# Changing a nanobody at its interface with a polyketide cyclase/dehydrase

The target, a polyketide cyclase/dehydrase from Bacteroidia: MTTYESDIKTISSNEEVVFGILSDLNNLKKIQEQNPPTDKVKDLEFDTDSCKFVVEGFGKIGFKIIEREPNKTIKFESENAPVNVNVWIQLKQIEENKTAMKLTVKADLPAMIKMMVDKKLKEGVNMVADLLAKGLNK

The starting binder, a nanobody (VHH): QVQLVESGGGLVQAGGSLRLSCVVSGSTFSRSLIGWYRQAPGKQRELVAAILDDGSTNYVDSVKGRFTISKDNAKKTVYLQMNSLKPEDTADYFCNLQPRKNWNYEVWGQGTQVTVSS

Backbone model:
């Protein structure tokens, strides 16, 4: 089992507001439109519980929310990925209008895949967390 | 069924070279990730080099610049060219195959011994 964590990001809103926005993935569409995807990720689709996209060489992959722990955690599970991937968004209110956020990714990566993607996944998880935090701080 | 057969191991003096071969039969060779692993006595098996179905390659730091992985799609064969061999490279070398779209499936070869004398 391989784990990748983002740095902790600070959002200038209380955890209920942050959770409410992140708990409906249609809200992430607005954040994504302000930060266009790379050429390697295409055809982003969102609904309340899921997102789907096309990755060159791997086809259509998705993530679906499978758990919502109010104001604390949103858990995702992959769809159509070559291995099962879980993602967590974890929130902790640290002041009245200040929430800490961290993303965690877990997957059982074979050694060959881990050697190829390890740096990219660590950097990618943190980049997504940055984008979410920026969008949530507007 | 998929089978992998390694060959090319042997005894060589430090500084020498060997070329390992891994012949793949009965499968989707061109749509698979193929890698070389090694296991020294008393140690865990470790990845050495990998080649993707698109031809891209990756190596562990300890062999970069000395080892080269390559493939011949027509012969369904993957090679590991090992140059500037060191006693620390002494191990059983194994070929591994994993389909690009299903990483829970893998096939191992039987291995080929490489011994590097000082």
């Amino acid at each position: 089992m391989t784990t990748y964590e983002s740095d902790i990001k600070t959002i200038s809103s209380n955890e209920e507001v942050v959770f409410g926005i992140l708990s409906d993935l249609n809200n992430l569409k607005k954040i994504q439109e302000q930060n266009p995807p790379t050429d390697k990720v295409k055809d982003l689709e969102f609904d309340t519980d899921s997102c789907k996209f096309v990755v060159e060489g791997f086809g259509k992959i998705g993530f679906k929310i499978i758990e919502r722990e109010p104001n604390k955690t949103i858990k995702f599970e992959s769809e159509n990925a070559p291995v099962n991937v879980n993602v967590w968004i974890q929130l902790k209110q640290i002041e009245e209008n200040k929430t800490a956020m961290k993303l965690t990714v877990k997957a059982d990566l074979p050694a060959m895949i881990k050697m190829m993607v390890d740096k990219k996944l660590k950097e990618g998880v943190n980049m997504v967390a940055d984008l979410l935090a920026k969008g949530l701080n507007k | 069924q998929v089978q992998l057969v390694e060959s090319g191991g042997g005894l060589v003096q430090a500084g020498g070279s060997l070329r390992l071969s891994c012949v793949v039969s009965g499968s989707t060779f061109s749509r698979s990730l193929i890698g070389w692993y090694r296991q020294a006595p008393g140690k865990q098996r470790e990845l050495v080099a990998a080649i993707l179905d698109d031809g891209s390659t990756n190596y562990v730091d300890s062999v970069k610049g000395r080892f080269t992985i390559s493939k011949d799609n027509a012969k369904k064969t993957v090679y590991l060219q090992m140059n500037s061999l060191k006693p620390e490279d002494t191990a059983d070398y194994f070929c591994n195959l994993q389909p690009r779209k299903n990483w829970n499936y893998e096939v191992w070869g039987q291995g080929t011994q490489v011994t590097v004398s000082s």

The site is largely hydrophobic. It comprises the target's helical A111, M112, I113, M115, M116 and K120, strand residue F58, and loop residues G57, P82, V83, L109 and P110. Numbering runs sequentially along each chain, without an antibody scheme.

Each round changes the nanobody and compares it with the baseline, the best design so far. All structures and binding effects here are computed, and none is an experimental finding.

## Round 1: N104F

N104 in CDR3, which grazes the target's V83, becomes phenylalanine. The change is predicted to be harmful. The model cannot place the variant reliably, so its contacts are unknown. A large ring may be hard to accommodate at this edge of the interface.

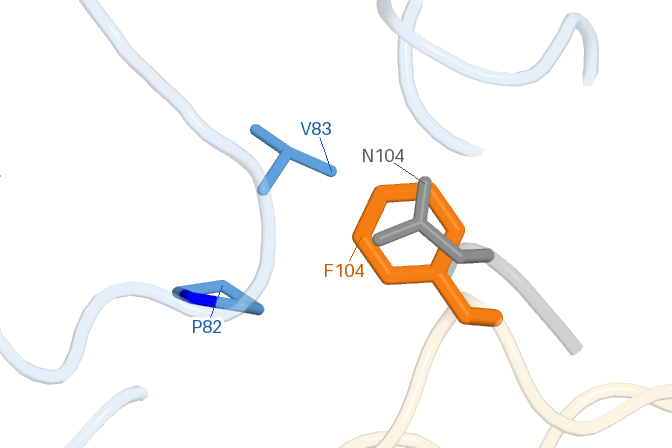
N104F near the target's P82 and V83, with the old side chain gray, the new one orange and target residues blue. The close-ups each come from a single predicted structure, whose polar contacts are dashed; only those that persist from model to model count as bonds in the text.

## Round 2: G35I

G35 in CDR1 has only slight contact with the target's M112, and isoleucine adds a branched side chain where there was none. The variant comes out far behind in the prediction, with no dependable pose. Glycine probably leaves room that the target's methionine needs.

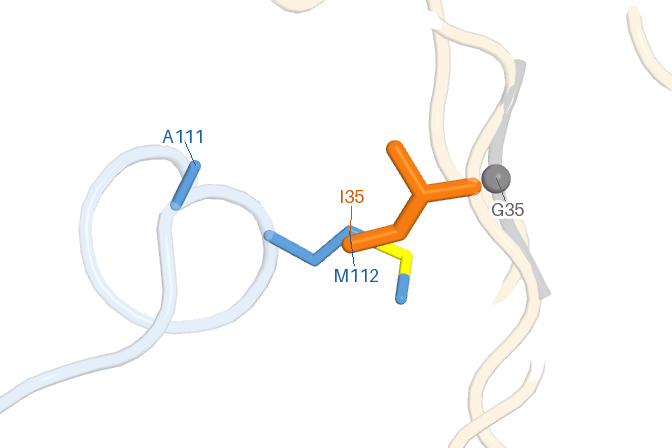
G35I laid onto the earlier design's pose, with the target's A111 and M112.

## Round 3: A50L, Y59I and R100S

In CDR2, A50 rests against the target's M112 and Y59 brushes its M115. In CDR3, R100 lies against the target's F58. Replacing all three is predicted to destabilize the complex greatly. No trustworthy pose emerges. Crowding at position 50 and lost contact at 100 are both plausible, but this round cannot separate them.

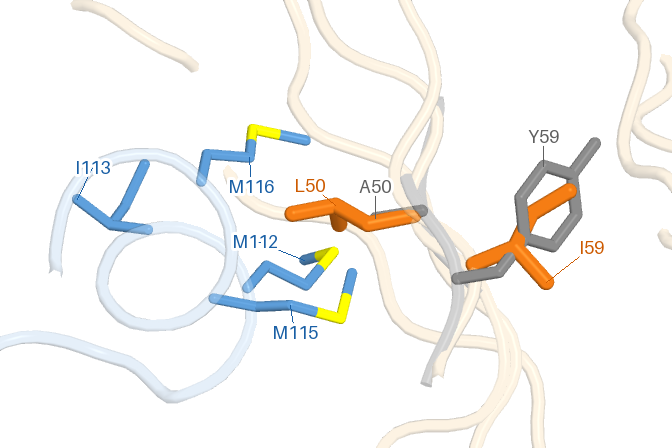
A50L and Y59I laid onto the earlier design's pose, with the target's M112, I113, M115 and M116.

## Round 4: I34F, N58W and W103F

I34 in CDR1 skims the target's M112, and N58 in CDR2 meets its M115. W103 in CDR3 nestles among the target's F58, P82, V83, L109, P110 and I113, making a backbone-to-backbone hydrogen bond with P82.

The combination is disfavored by the calculation, and its placement is uncertain. A smaller ring at 103 might fill that broad patch less well, though either enlarged side chain could also be responsible.

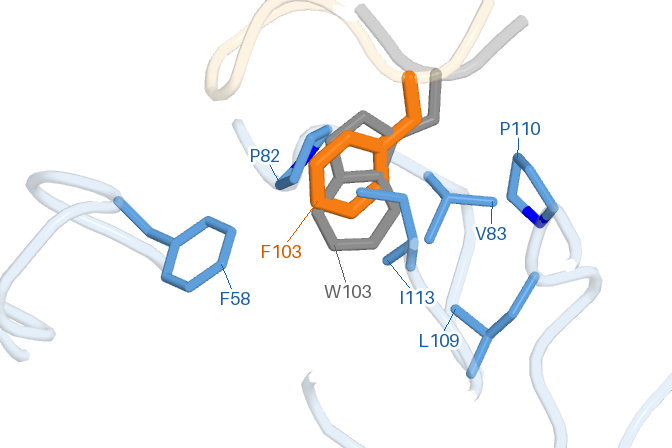
W103F with the target's F58, P82, V83, L109, P110 and I113.

## Round 5: L33I, I34L and W103Y

Two CDR1 residues trade isomers: L33, which contacts the target's M112 and I113, and I34, at the fringe of its M112. W103 in the hydrophobic patch becomes tyrosine. These changes are predicted to be deleterious, and the model settles on no pose. Even chemically similar replacements alter shape, but none can be singled out here.

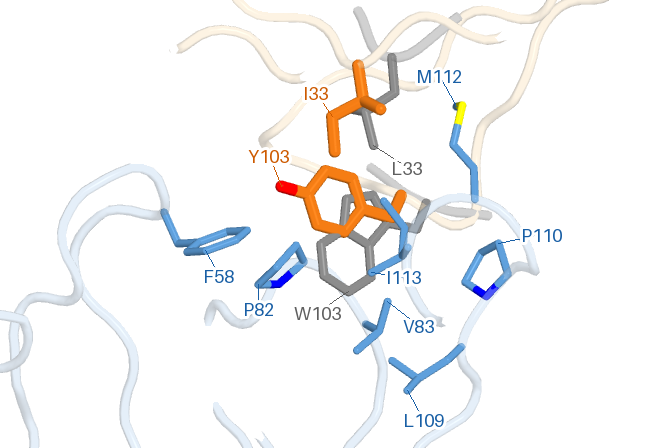
W103Y and L33I with the target's F58, P82, V83, L109, P110, M112 and I113.

## Round 6: Y59L

Y59, only just in reach of the target's M115, becomes leucine. The change is predicted to be neutral and is not kept. Leucine makes the same marginal contact, suggesting that the ring contributes little. Elsewhere, the nanobody's R100 gains a hydrogen bond to the backbone of the target's G57, without evident benefit.

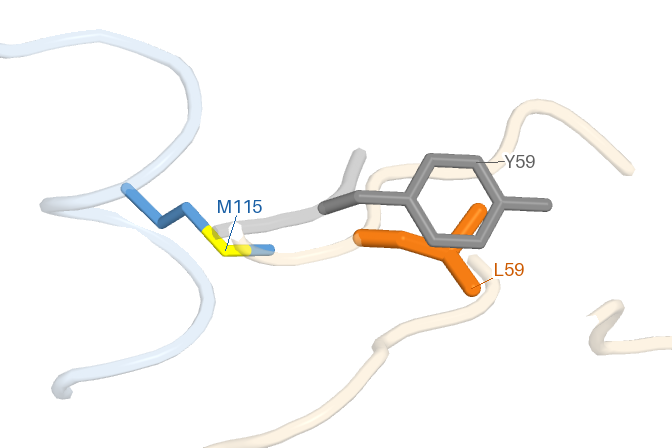
Y59L with the target's M115.

## Round 7: I34L, R100S and N104L

I34 and N104 lightly touch the target's M112 and V83 respectively, while R100 leans on its F58. With all three replaced, the design comes out behind in the prediction and lacks a reliable pose. Serine may be too short to reach the target's F58, but each of these positions has so far changed only in variants that cannot be placed, so the cause stays open.

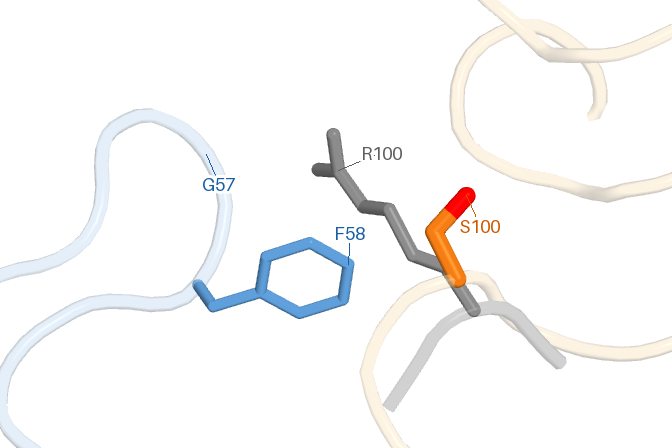
R100S with the target's G57 and F58.

## Round 8: A50L

A50, against the target's M112, now becomes leucine on its own. This is predicted to destabilize the complex, and the pose is again unresolved. Leucine probably extends too far for the available space. The loss is smaller than in round 3, suggesting that the other changes there added to it.

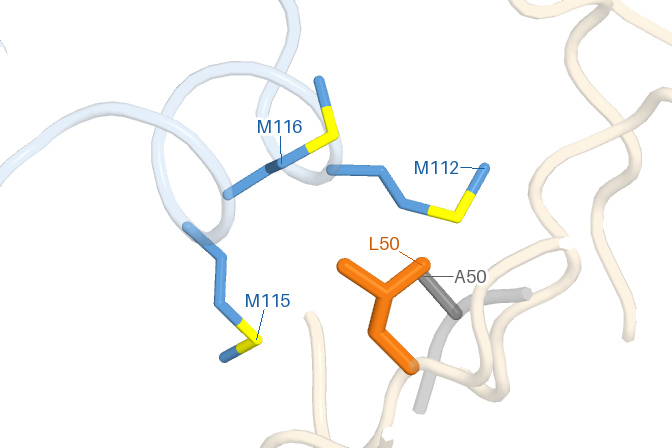
A50L with the target's M112, M115 and M116.

## Round 9: R100H

Histidine replaces R100, the CDR3 contact with the target's F58. The swap is predicted to be harmless but no improvement, so arginine stays. H100 lies against the target's G57 and F58 and hydrogen-bonds to the G57 backbone. A full positive charge seems unnecessary here.

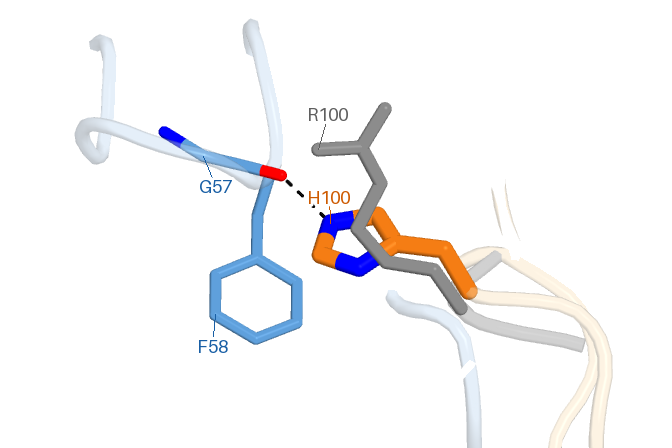
R100H with the target's G57 and F58.

## Round 10: L52I

L52 in CDR2, which sits against the target's M116, becomes isoleucine. The calculation neither favors nor disfavors this, and the baseline stands. I52 keeps the contact, so either hydrophobic shape appears to serve. The bond from the nanobody's R100 to the target's G57 also reappears.

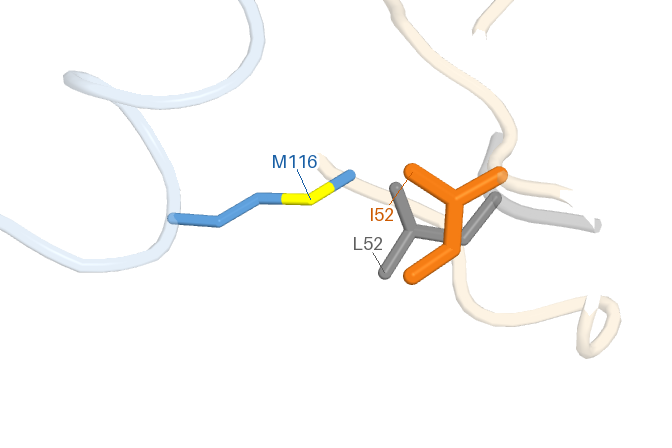
L52I with the target's M116.

## Round 11: L33Y

L33 in CDR1, in contact with the target's M112 and I113, becomes tyrosine. The change is predicted to be beneficial and enters the baseline.

Y33 keeps both contacts and also reaches the target's M116. Methionine's flexible, sulfur-containing side chain sits well against aromatic rings, so wider coverage of the helix is the likely reason. The nanobody's R100 bonds to the target's G57 here too, but it also does so in neutral variants.

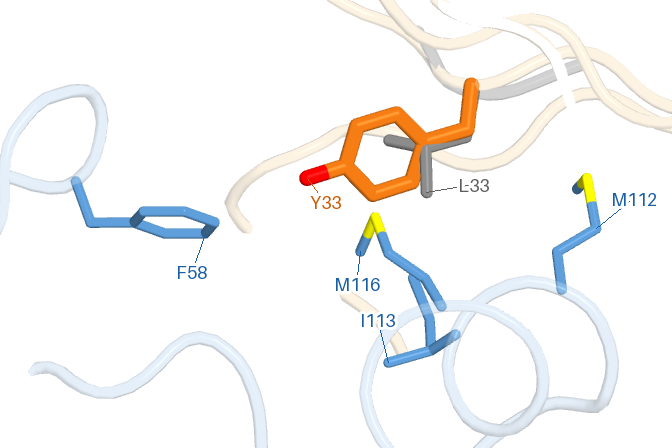
L33Y with the target's F58, M112, I113 and M116.

## Round 12: Y59F

Y59, at the margin of the target's M115, loses its hydroxyl. The predicted effect is neutral, and tyrosine is retained. F59 still only grazes that methionine, supporting the idea that this position is peripheral.

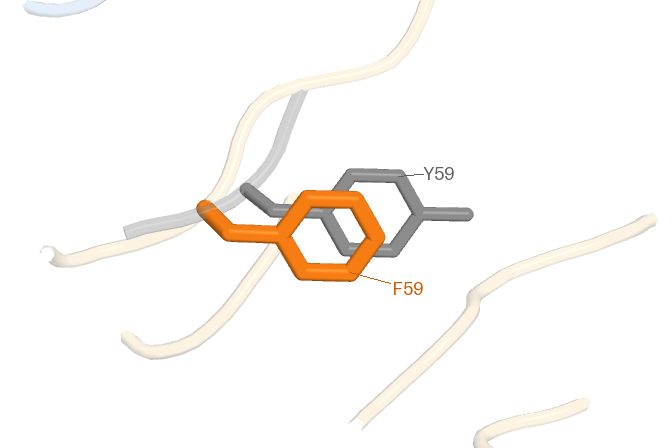
Y59F, with no target residue close enough to be drawn.

## Round 13: N96Y

N96 in CDR3, faintly in contact with the target's M112, becomes tyrosine. The calculation strongly disfavors the variant and finds no convincing pose. As at position 35, the likely problem is bulk beside that methionine. A light contact does not necessarily mean there is space to fill.

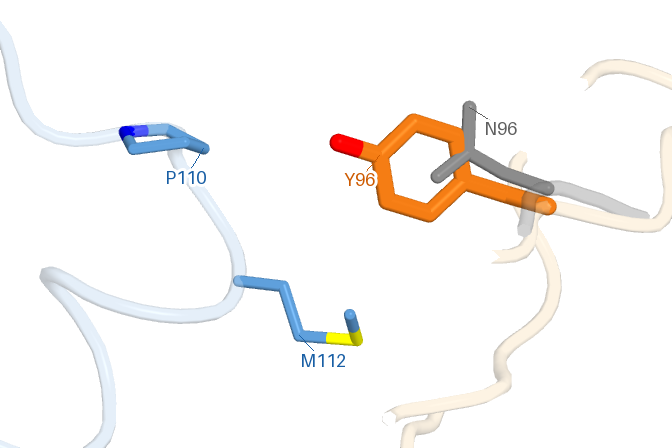
N96Y with the target's P110 and M112.

## Round 14: E106Q

E106 in CDR3 has no persistent contact with the target, and glutamine removes its charge while keeping its size. The change is predicted to be helpful and is carried forward.

Q106 makes no lasting contact either, but the nanobody's N96 now presses against the target's M112, and its Q98 reaches the target's I113. Removing a charge near a hydrophobic surface may let CDR3 settle closer.

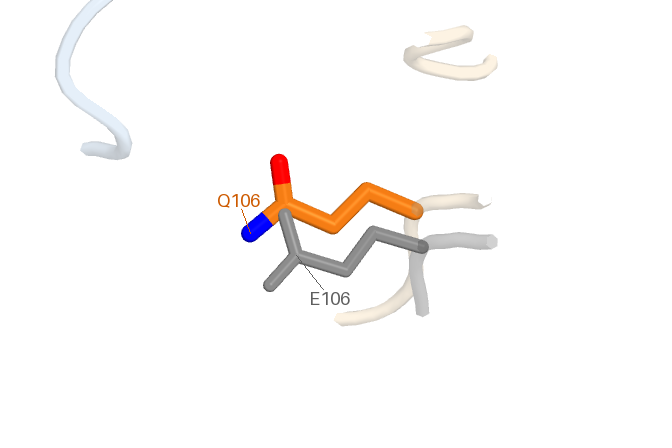
E106Q, with no target residue close enough to be drawn.

## Round 15: Y33N, Y59W and W103G

In the current baseline, Y33 covers the target's I113 and M116, Y59 skims its M115, and W103 fills the patch around its P82. Changing all three is predicted to be harmful.

N33 only brushes the target's M112 and I113, W59 remains peripheral, and G103 has no stable contact. The nanobody's Y37 loses a hydrogen bond to the target's M112 backbone, and its Q98 parts from the target's P110 and I113. A new bond from the nanobody's N58 to the target's M115 backbone does not compensate. Losing the rings at 33 and 103 probably explains the result, though their shares are unknown.

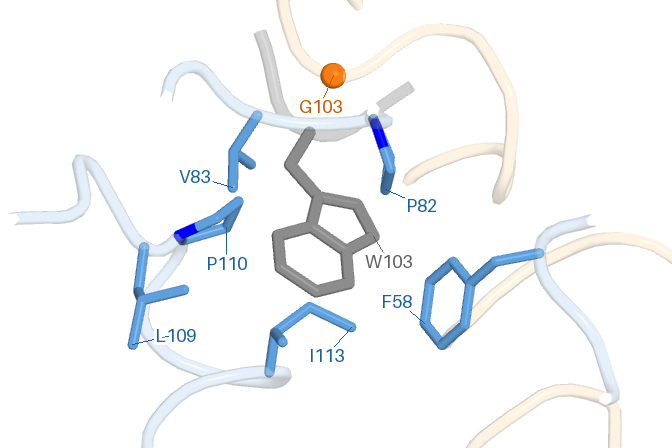
W103G with the target's F58, P82, V83, L109, P110 and I113.

## Round 16: Q98I

Q98 in CDR3, lying against the target's P110, M112 and I113, becomes isoleucine. This is predicted to stabilize the complex, and I98 joins the baseline.

I98 contacts the target's P110 and M112, and the nanobody's Q106 now meets that proline too. The isoleucine reaches no new partner, so the gain probably reflects chemistry: hydrocarbon suits these nonpolar neighbors better than an amide that must shed water.

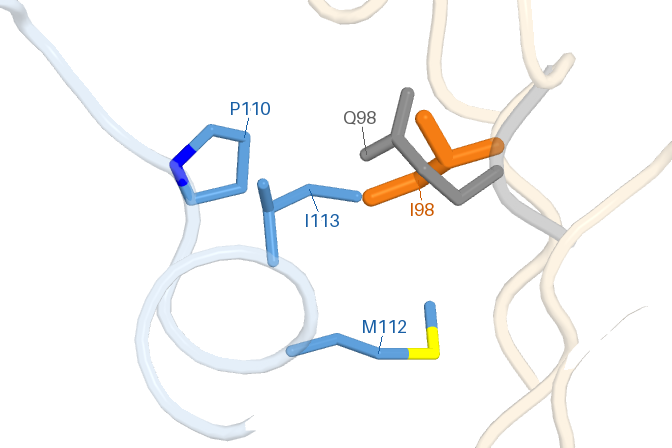
Q98I with the target's P110, M112 and I113.

## Round 17: A50V, L52P and Y105I

In CDR2, A50 adjoins the target's M112 and L52 its M116, while Y105 in CDR3 has no regular target contact. The triple variant comes out ahead in the prediction and becomes the baseline.

V50 spans the target's M112, M115 and M116, P52 keeps the M116 contact, and I105 stays off the interface. Valine, shorter than leucine, may fill the space without crowding, and proline may stiffen CDR2. None of the three is tested alone, so the credit belongs to the set.

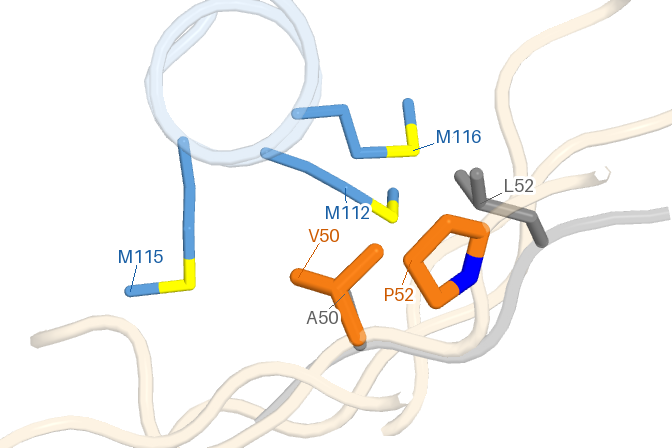
A50V and L52P with the target's M112, M115 and M116.

## Round 18: I34M, P52A and W103L

I34 grazes the target's M112, P52 meets its M116, and W103 contacts its F58, P82, V83, L109 and I113. The three replacements together are predicted to be deleterious and are not kept.

M34 and A52 preserve their predecessors' contacts. L103 retains the backbone bond to the target's P82 and touches P82, V83, P110 and I113, but no longer reaches F58 or L109. The nanobody's N96 also loses its contact with the target's M112. Reduced coverage at 103 is a plausible cause, though it is not isolated.

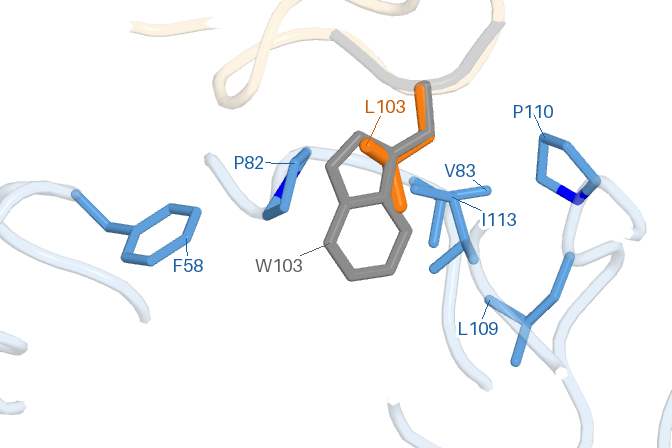
W103L with the target's F58, P82, V83, L109, P110 and I113.

## The final design

The best design comes from round 17 and carries L33Y, A50V, L52P, Q98I, Y105I and E106Q. It comes out far ahead of the start in the prediction, with a confidently modelled interface.

Its sequence: QVQLVESGGGLVQAGGSLRLSCVVSGSTFSRSYIGWYRQAPGKQRELVAVIPDDGSTNYVDSVKGRFTISKDNAKKTVYLQMNSLKPEDTADYFCNLIPRKNWNIQVWGQGTQVTVSS

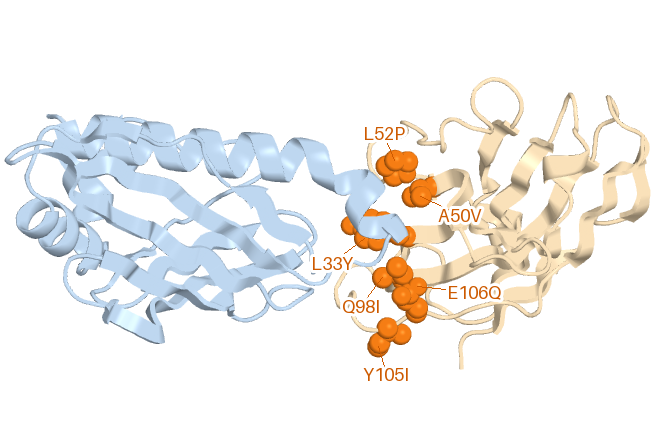
The whole final complex, with the target pale blue, the binder pale orange and side chains that differ from the start as orange spheres.

## What this target wants from a binder

The predictions favor a close hydrophobic fit around the target's helix from A111 to M116. On the nanobody, they favor an aromatic side chain at 33, a branched hydrophobic one at 98 and uncharged glutamine at 106, each supported by a single change. Compact V50 and P52 are favored as a set with I105. Framework residues Y37 and L47, never varied, complete this surface along with N58 in CDR2, and Y37 hydrogen-bonds to the target's M112 backbone.

The nanobody's W103 covers the adjoining patch formed by the target's F58, P82, V83, L109 and I113. Every variant replacing it falls behind in the prediction, though always alongside other changes. In the final model, the nanobody's K101 rather than R100 contacts the target's F58.

The calculations tolerate leucine or phenylalanine at nanobody position 59 and histidine at 100, without gain. They disfavor phenylalanine at 104 and, above all, excess bulk near the target's M112: leucine at 50 and, most strongly, isoleucine at 35 or tyrosine at 96.